Designing a Helical Minibinder Against Oxoglutarate Dehydrogenase Inhibitor

The target is the oxoglutarate dehydrogenase inhibitor from Anaeromyxobacter, possibly one domain of it. The binder is a 65-residue helical minibinder. All structures and binding outcomes below are computed by a structure prediction model; none is measured in a laboratory.

Target sequence: MLATFDLAGPAAAPSLVCSFASHLDAFGRVLRLSDGLTIGRADQADLPVDDRGASRLHARIARRQDGAWTITDLGSTNGTFVNGVRVRSAVLRDGDEIRVGAVTAFRFSARGDLRRTALAA
Starting binder sequence: SLSSEEFESLFRPYFKAYERMKGVGLPEEEIAELLEEQMRRQGMSPKEIAAIIERVRREVAEEAA

Folding the sequences together gives this model.
Amino acid sequence: MLATFDLAGPAAAPSLVCSFASHLDAFGRVLRLSDGLTIGRADQADLPVDDRGASRLHARIARRQDGAWTITDLGSTNGTFVNGVRVRSAVLRDGDEIRVGAVTAFRFSARGDLRRTALAA
Amino acid sequence: SLSSEEFESLFRPYFKAYERMKGVGLPEEEIAELLEEQMRRQGMSPKEIAAIIERVRREVAEEAA
Repeated sequence: MLATFDLAGPAAAPSLVCSFASHLDAFGRVLRLSDGLTIGRADQADLPVDDRGASRLHARIARRQDGAWTITDLGSTNGTFVNGVRVRSAVLRDGDEIRVGAVTAFRFSARGDLRRTALAA
Repeated sequence: SLSSEEFESLFRPYFKAYERMKGVGLPEEEIAELLEEQMRRQGMSPKEIAAIIERVRREVAEEAA
């Protein structure tokens, strides 16, 4: 049975916005999320982090079947923090701040996708 | 205390960051706070920060018109 409460069509994917970085060229960068997105220092990480406190494969973003987005720490040396609290796994909500490494932070934003759809109408 | 050239080189990256953040729906008040924190932690004075923010807001408003 399909849910008829989804009146605006498919929801657009949320984004991560770099909300703090030691290197200014990373600040303000935006990455649209997809299921399985990796965060870390590794060259092949989907969201690269130039921060010595981050692990090569630090964390992973995933989309659950109910539509919620989660972040999971992948055994990082220094931990993954959501709104200042160390987590092994957490559900992300609009406005949440994620920290990986010594200082690098991202803001989870679902508003841009809804705002972009509304502004285009 | 910033020369005109130094001001422009600092202004441009923050202007780009502001536009990207606005494009994904962050409220402008929150964007300004993020810029201020980034600049403060990089050692900029309150007067320099205010000048950059004022210029960024002006340029963003001009492009929206």

The starting binder meets the target through two helices. On helix 1, P13, Y14, A17, R20, M21 and V24 face the target; on helix 2, E30, L34, L35, Q38, R41 and Q42 do. The target side is largely nonpolar, with L24 and F27 at its center and V17, F20 and V30 around them. Polar features lie among these: R107, S109, and the exposed backbone of A21 and S22. Each candidate below is compared with the running best, which at first is the starting binder.

Candidate 1. If Y14M + E30Q is introduced into the binder, binding to the target is predicted to stay about the same. On helix 1, Y14 touches target L24 and F27, and M14 keeps both contacts. On helix 2, E30 forms a salt bridge with target R107, while neutral Q30 hardly meets it. The likely reading is that methionine is nonpolar enough for this patch and that losing the salt bridge costs little here. The running best is unchanged.

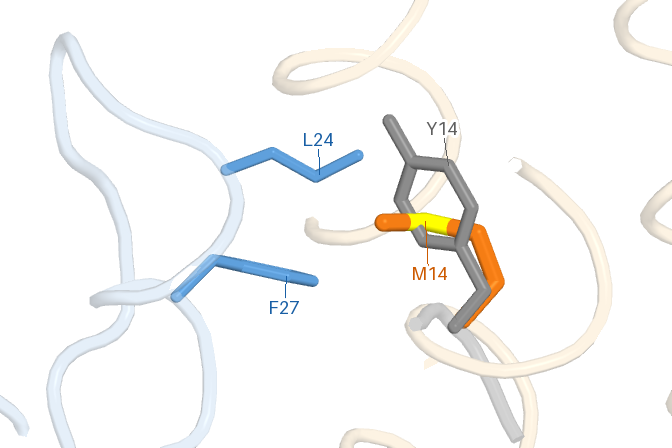
Close-up of Y14M with target L24 and F27; the old side chain is gray, the new one orange and the target's residues blue. The close-ups each come from a single predicted structure, whose polar contacts are dashed; a bond that most other predictions lack is treated as absent in the text.

Candidate 2. Quick pass on Q42L: it seems binding-neutral in the prediction. Q42, late in helix 2, uses its side chain to hydrogen-bond to the backbone of target S22. L42 cannot do that, but it rests against S22 instead. The nonpolar contact perhaps makes up for the lost hydrogen bond. The substitution is not carried forward.

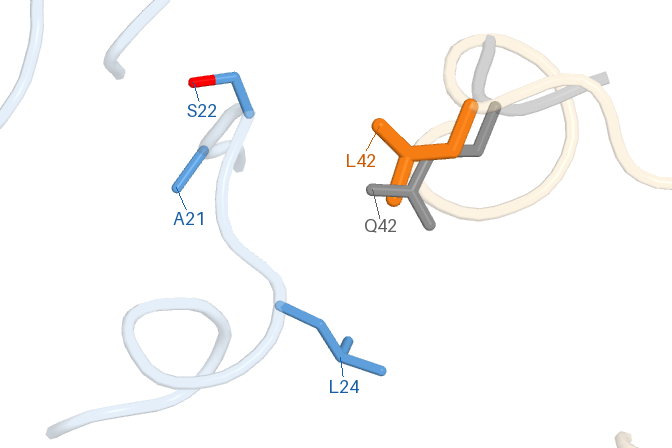
Close-up of Q42L with target A21, S22 and L24.

Candidate 3. In the V24Q + L26W variant, predicted recognition of the target is far poorer. V24, at the end of helix 1, touches target V30, and its backbone hydrogen-bonds to S109. L26, in the loop between the helices, only grazes V17 and S109. The model gives no reliable placement for the variant, so its new contacts cannot be read. Polar glutamine may suit the V30 contact badly, but the two substitutions are not separated. The running best stays.

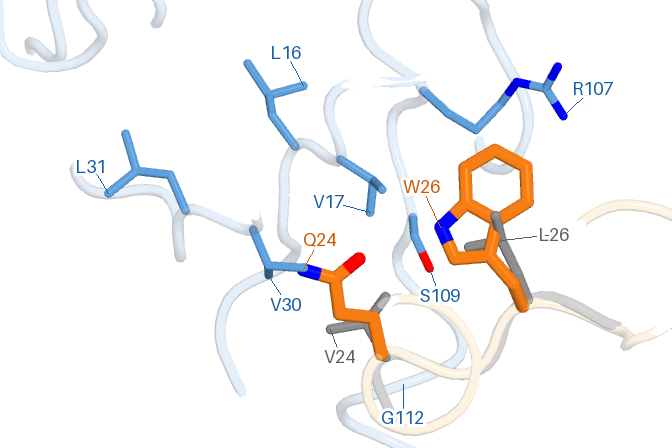
Close-up of V24Q + L26W, laid onto the earlier design's pose, with target V17, V30, R107 and S109 among the residues drawn.

Candidate 4. If Q38M is introduced into the binder, binding to the target is predicted to weaken. Q38 sits mid-helix 2, touching target F20 and F27 while its side chain hydrogen-bonds to the backbone of A21. M38 keeps both phenylalanines and adds L24, but loses that hydrogen bond. The binder also shifts, Q42 lets go of S22, and new salt bridges form from E33 to R107 and from R41 to E97. The probable cost is the polar group that methionine lacks. The running best stays.

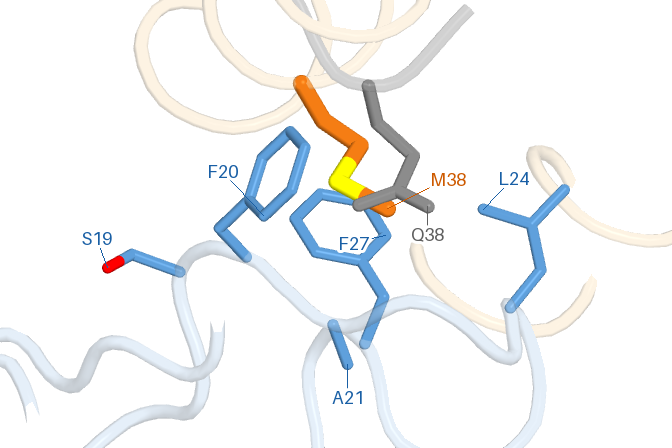
Close-up of Q38M with target S19, F20, A21, L24 and F27.

Candidate 5. Quick pass on L26K: it seems binding-neutral in the prediction. In the loop, L26 has only slight contact with target V17 and S109. K26 lies against V17 and hydrogen-bonds to S109, and Q38 now also reaches L24. These gains bring no predicted benefit, and the contacts do not say why. The running best is unchanged.

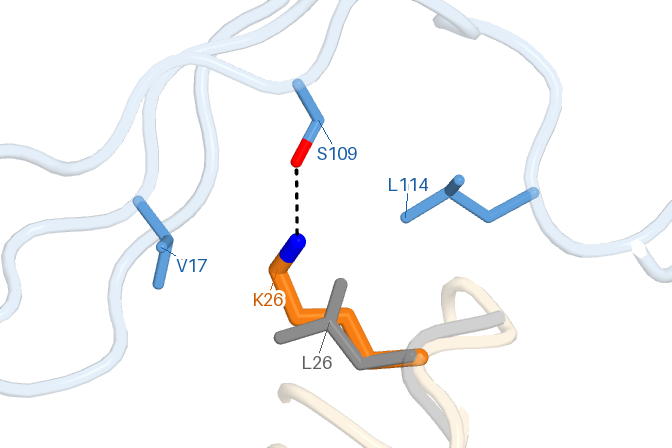
Close-up of L26K, with the old binder laid onto the new pose, and target V17, S109 and L114.

Candidate 6. In the A17L variant, predicted recognition of the target is far poorer. A17 is a small residue in the middle of helix 1, set against target F27. L17 touches both F27 and L24, yet its neighbors lose ground: P13 leaves L24, Y14 leaves F27 and M21 leaves V17. R20 also comes near target R29, which carries the same charge. The added bulk probably crowds a tight spot. The running best stays.

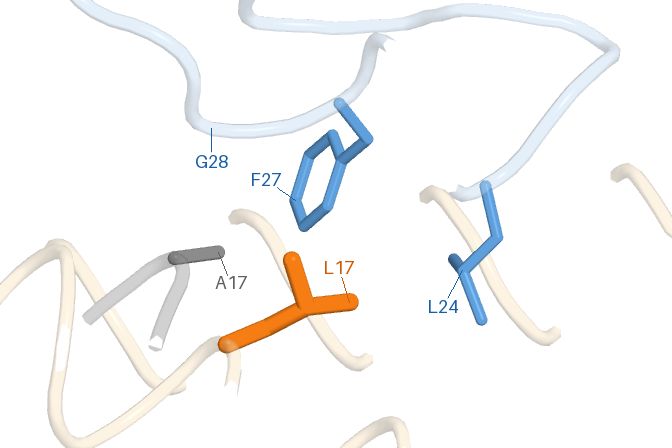
Close-up of A17L with target L24, F27 and G28.

Candidate 7. If Y14N + L26H is introduced into the binder, binding to the target is predicted to weaken greatly. Y14 covers target L24 and F27; N14 loses L24 and has only a faint contact with F27. In the loop, H26 gains V17. Elsewhere, M21 loses F27 while Q38 picks up L24. Asparagine is probably too small and polar for the patch that Y14 covers, though the pair leaves each share of the loss unsettled. The running best stays.

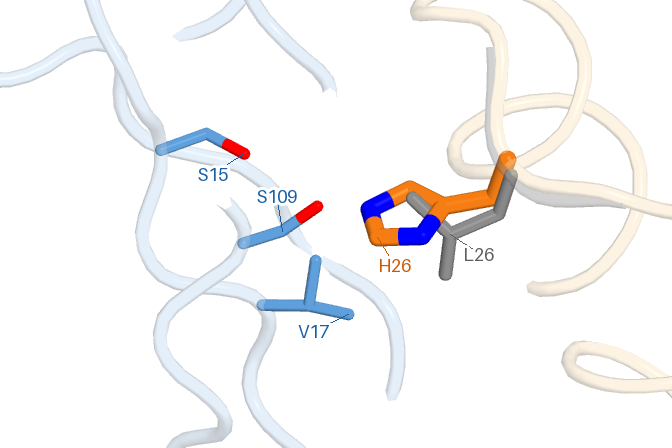
Close-up of L26H, with the old binder laid onto the new pose, and target S15, V17 and S109.

Candidate 8. Quick pass on E30F + L34I: it seems to hurt binding in the prediction. Both positions are on helix 2. F30 still touches target R107 but has no charge to pair with it. I34 keeps the contacts of L34 with S19 and F27, and Q38 gains L24. An uncharged aromatic ring may be a poor substitute for glutamate beside R107, but the substitutions are not tested apart. The running best stays.

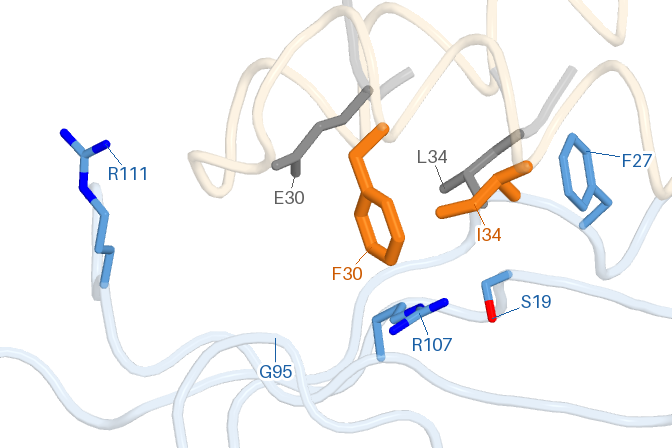
Close-up of E30F + L34I with target S19, F27, G95, R107 and R111.

Candidate 9. In the P13A + M21F variant, predicted recognition of the target is better. Both positions are on helix 1. A13 keeps the contact of P13 with target L24. M21 touches V17 and F27; F21 holds both and adds C18, S19 and G28. The larger aromatic side chain plausibly covers more of this surface, though the pair does not show which substitution matters. Both are carried forward in a new running best.

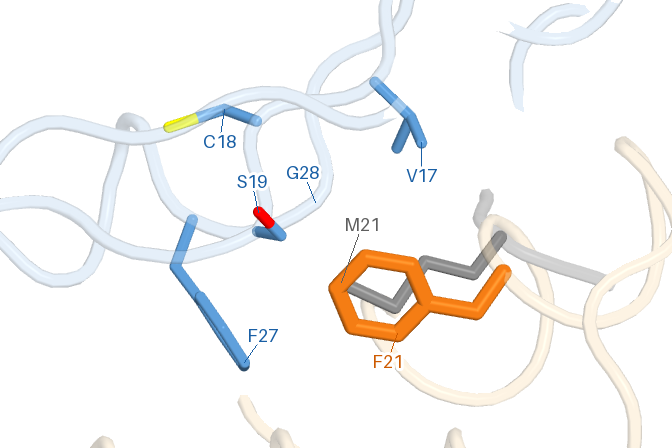
Close-up of M21F with target V17, C18, S19, F27 and G28.

Candidate 10. If E30W is introduced into the binder, binding to the target is predicted to weaken. E30 pairs with target R107; W30 loses that salt bridge and only skims R115 and A118. Q42 gains a side-chain hydrogen bond to the backbone of A21, without rescuing the prediction. Since E30Q, beside Y14M, is neutral, losing the charge alone may not be the problem; a large, mostly nonpolar ring may simply suit this spot poorly. The running best stays.

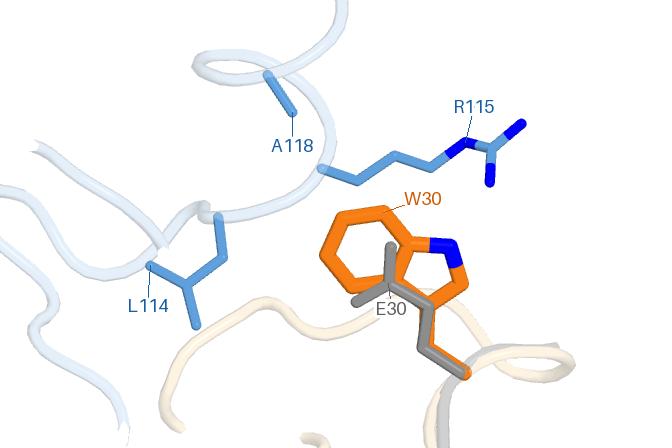
Close-up of E30W, with the old binder laid onto the new pose, and target L114, R115 and A118.

Candidate 11. Quick pass on L35N + E37D: it seems to hurt binding badly in the prediction. On helix 2, L35 lies against target F27 and E37 against F20. The variant has no trustworthy modelled placement, so its contacts stay unknown. Polar asparagine is an unlikely partner for F27, while aspartate keeps the charge on a shorter side chain. The blame cannot be divided. The running best stays.

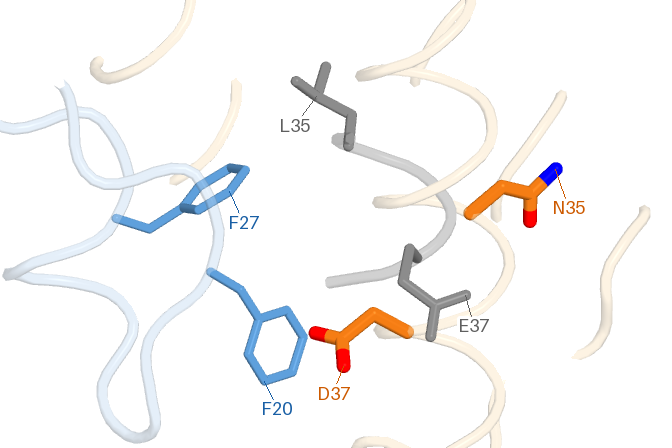
Close-up of L35N + E37D, laid onto the earlier design's pose, with target F20 and F27.

Candidate 12. In the E19N + F21Y variant, predicted recognition of the target is far poorer. E19 has no steady target contact, whereas F21 covers target V17, C18, S19, F27 and G28. The variant cannot be placed reliably. Tyrosine adds a polar hydroxyl to the ring, which may fit badly in this mostly nonpolar pocket, but E19N is changed too. The running best stays.

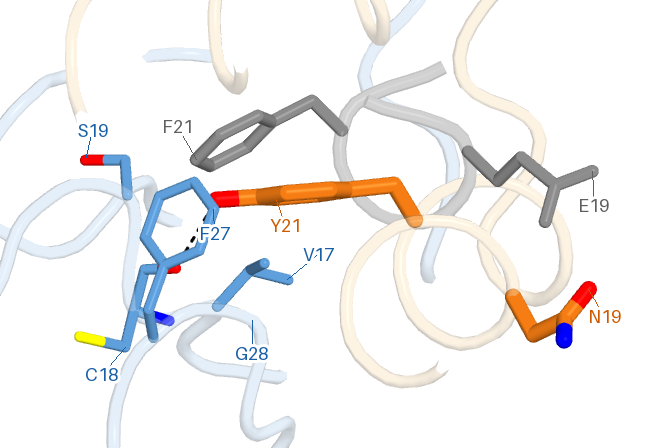
Close-up of E19N + F21Y with target V17, C18, S19, F27 and G28.

Candidate 13. If A17T is introduced into the binder, binding to the target is predicted to weaken greatly. T17 keeps the contact with target F27, and its side chain adds a hydrogen bond to the F27 backbone. Meanwhile, F21 and L34 both lose S19. As with A17L, the likely trouble is size: threonine is bulkier than alanine, and the extra hydrogen bond does not compensate. The running best stays.

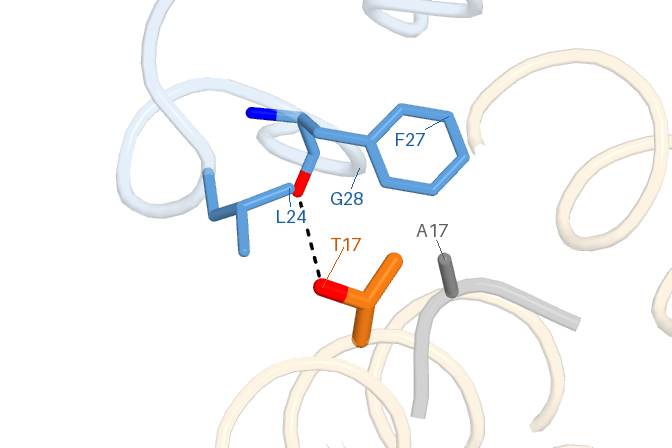
Close-up of A17T with target L24, F27 and G28.

Candidate 14. Quick pass on L35V + R41I: it seems binding-neutral in the prediction. V35 keeps the contact with target F27, and I41, near the end of helix 2, keeps F20 and adds V103. R20 gains a hydrogen bond to the F27 backbone and L34 gains F20, while V24 loses V30 and L34 loses S19. Valine is still nonpolar, which probably suits F27. Gains and losses may cancel. The running best stays.

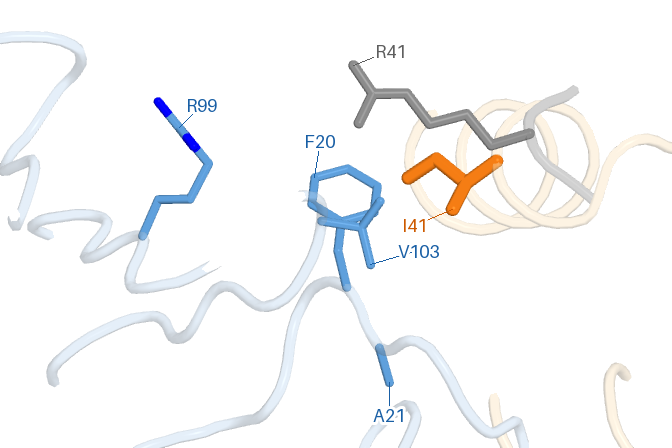
Close-up of R41I with target F20, A21, R99 and V103.

Candidate 15. In the K22A variant, predicted recognition of the target is intact, about level with the running best. K22, on helix 1, has no steady target contact, and neither does A22. R20 gains hydrogen bonds to the backbone of target D25 and F27, and L34 loses S19. A position that does not touch the target probably has little direct say in binding. The running best is unchanged.

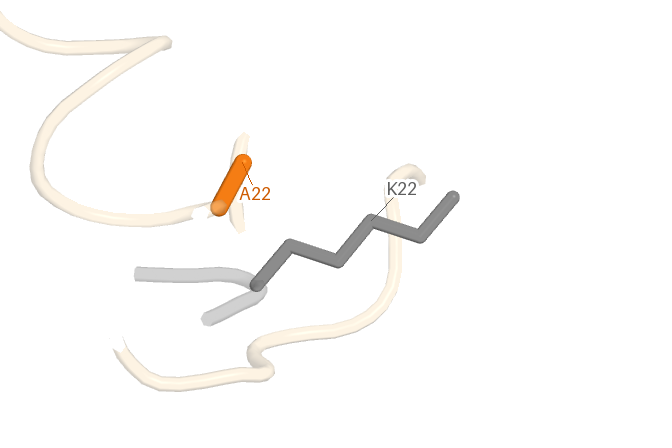
Close-up of K22A, where no target residue is close enough to be drawn.

Candidate 16. If A13V + L34Q is introduced into the binder, binding to the target is predicted to weaken greatly. A13 meets target L24 from helix 1, and L34 meets S19 from helix 2. The variant has no dependable pose to compare. Glutamine trades a nonpolar side chain for a polar one, a possible cause, but the larger valine at 13 could contribute as well. The running best stays.

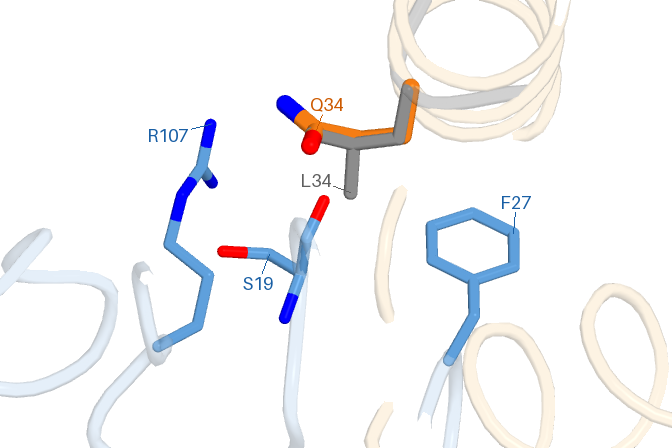
Close-up of L34Q, laid onto the earlier design's pose, with target S19, F27 and R107.

Candidate 17. Quick pass on R20Y: it seems to hurt binding badly in the prediction. R20, on helix 1, touches target G28. Y20 replaces a long, charged side chain with an uncharged ring, and the model cannot settle where the variant sits. That single listed contact does not explain so large a loss. The running best stays.

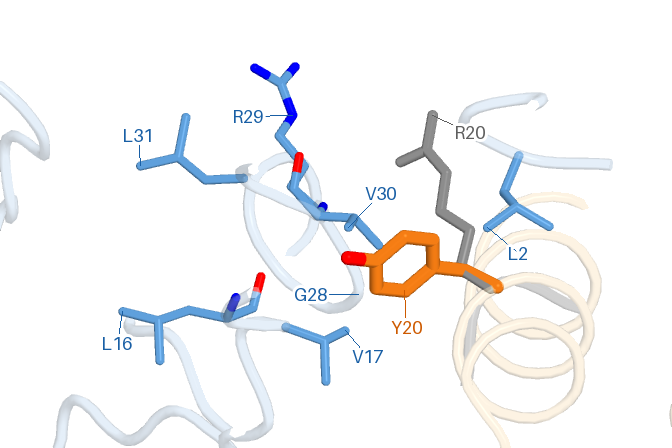
Close-up of R20Y, laid onto the earlier design's pose, with target V17, G28, R29 and V30 among the residues drawn.

Candidate 18. In the R41Y variant, predicted recognition of the target is far better. R41 touches only target F20; Y41 keeps F20 and adds S22 and V103, while R20 gains V30. An aromatic ring plausibly suits F20 and V103 better than a charged chain does. I41 reaches the same two residues without a predicted gain, though it is tested with L35V. R41Y is carried forward in a new running best.

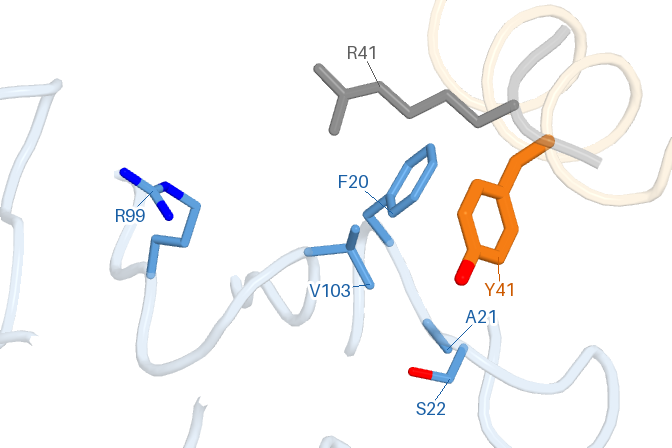
Close-up of R41Y with target F20, A21, S22, R99 and V103.

The last running best is the overall best: the starting binder with P13A, M21F and R41Y. It is predicted to bind far better than the start, and its interface is modelled with confidence.

Final binder sequence: SLSSEEFESLFRAYFKAYERFKGVGLPEEEIAELLEEQMRYQGMSPKEIAAIIERVRREVAEEAA

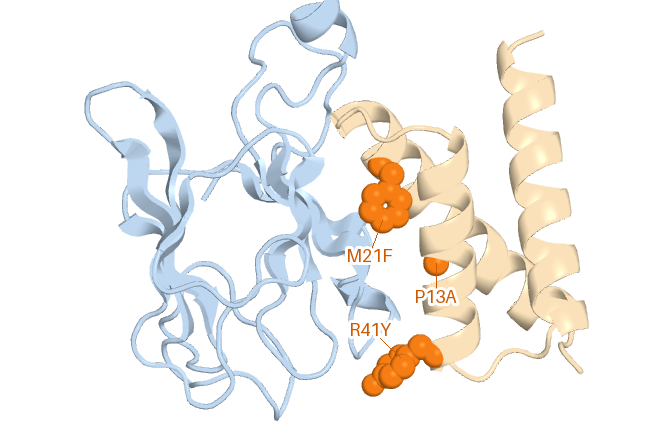
The whole final complex, with the target pale blue, the binder pale orange and the side chains that differ from the start shown as orange spheres.

What does this target want from a binder? The predictions favor two helices that close over target L24 and F27 with mostly nonpolar side chains and a few well-placed polar ones.

On helix 1, position 17 gives the firmest lesson: keep alanine, because leucine and threonine each cost a great deal when tested alone. Position 20 favors arginine over tyrosine, for reasons the contacts leave open. Position 21 seems to want phenylalanine, although its gain arrives with P13A and the loss with tyrosine arrives with E19N. Position 14 appears to accept tyrosine or methionine, and asparagine looks risky. Valine at 24 is the safer choice, though glutamine there is tested only beside L26W.

On helix 2, position 41 favors tyrosine, which spans F20, S22 and V103. Position 38 favors glutamine, whose side chain reaches the A21 backbone; methionine is predicted to be weaker. Position 30 suits glutamate, tolerates glutamine in the one pair tested, and does worse with large aromatic rings. Positions 34 and 35 are best kept nonpolar, since the pairs that put polar residues there fail badly in the prediction; valine at 35 appears acceptable. Position 42 takes glutamine or leucine about equally.

Positions 22 and 26 look more forgiving, with alanine and lysine respectively changing little. Above all, the predictions warn against counting contacts: A17L, A17T and Q38M each gain one at the changed residue, and each is predicted to bind less well.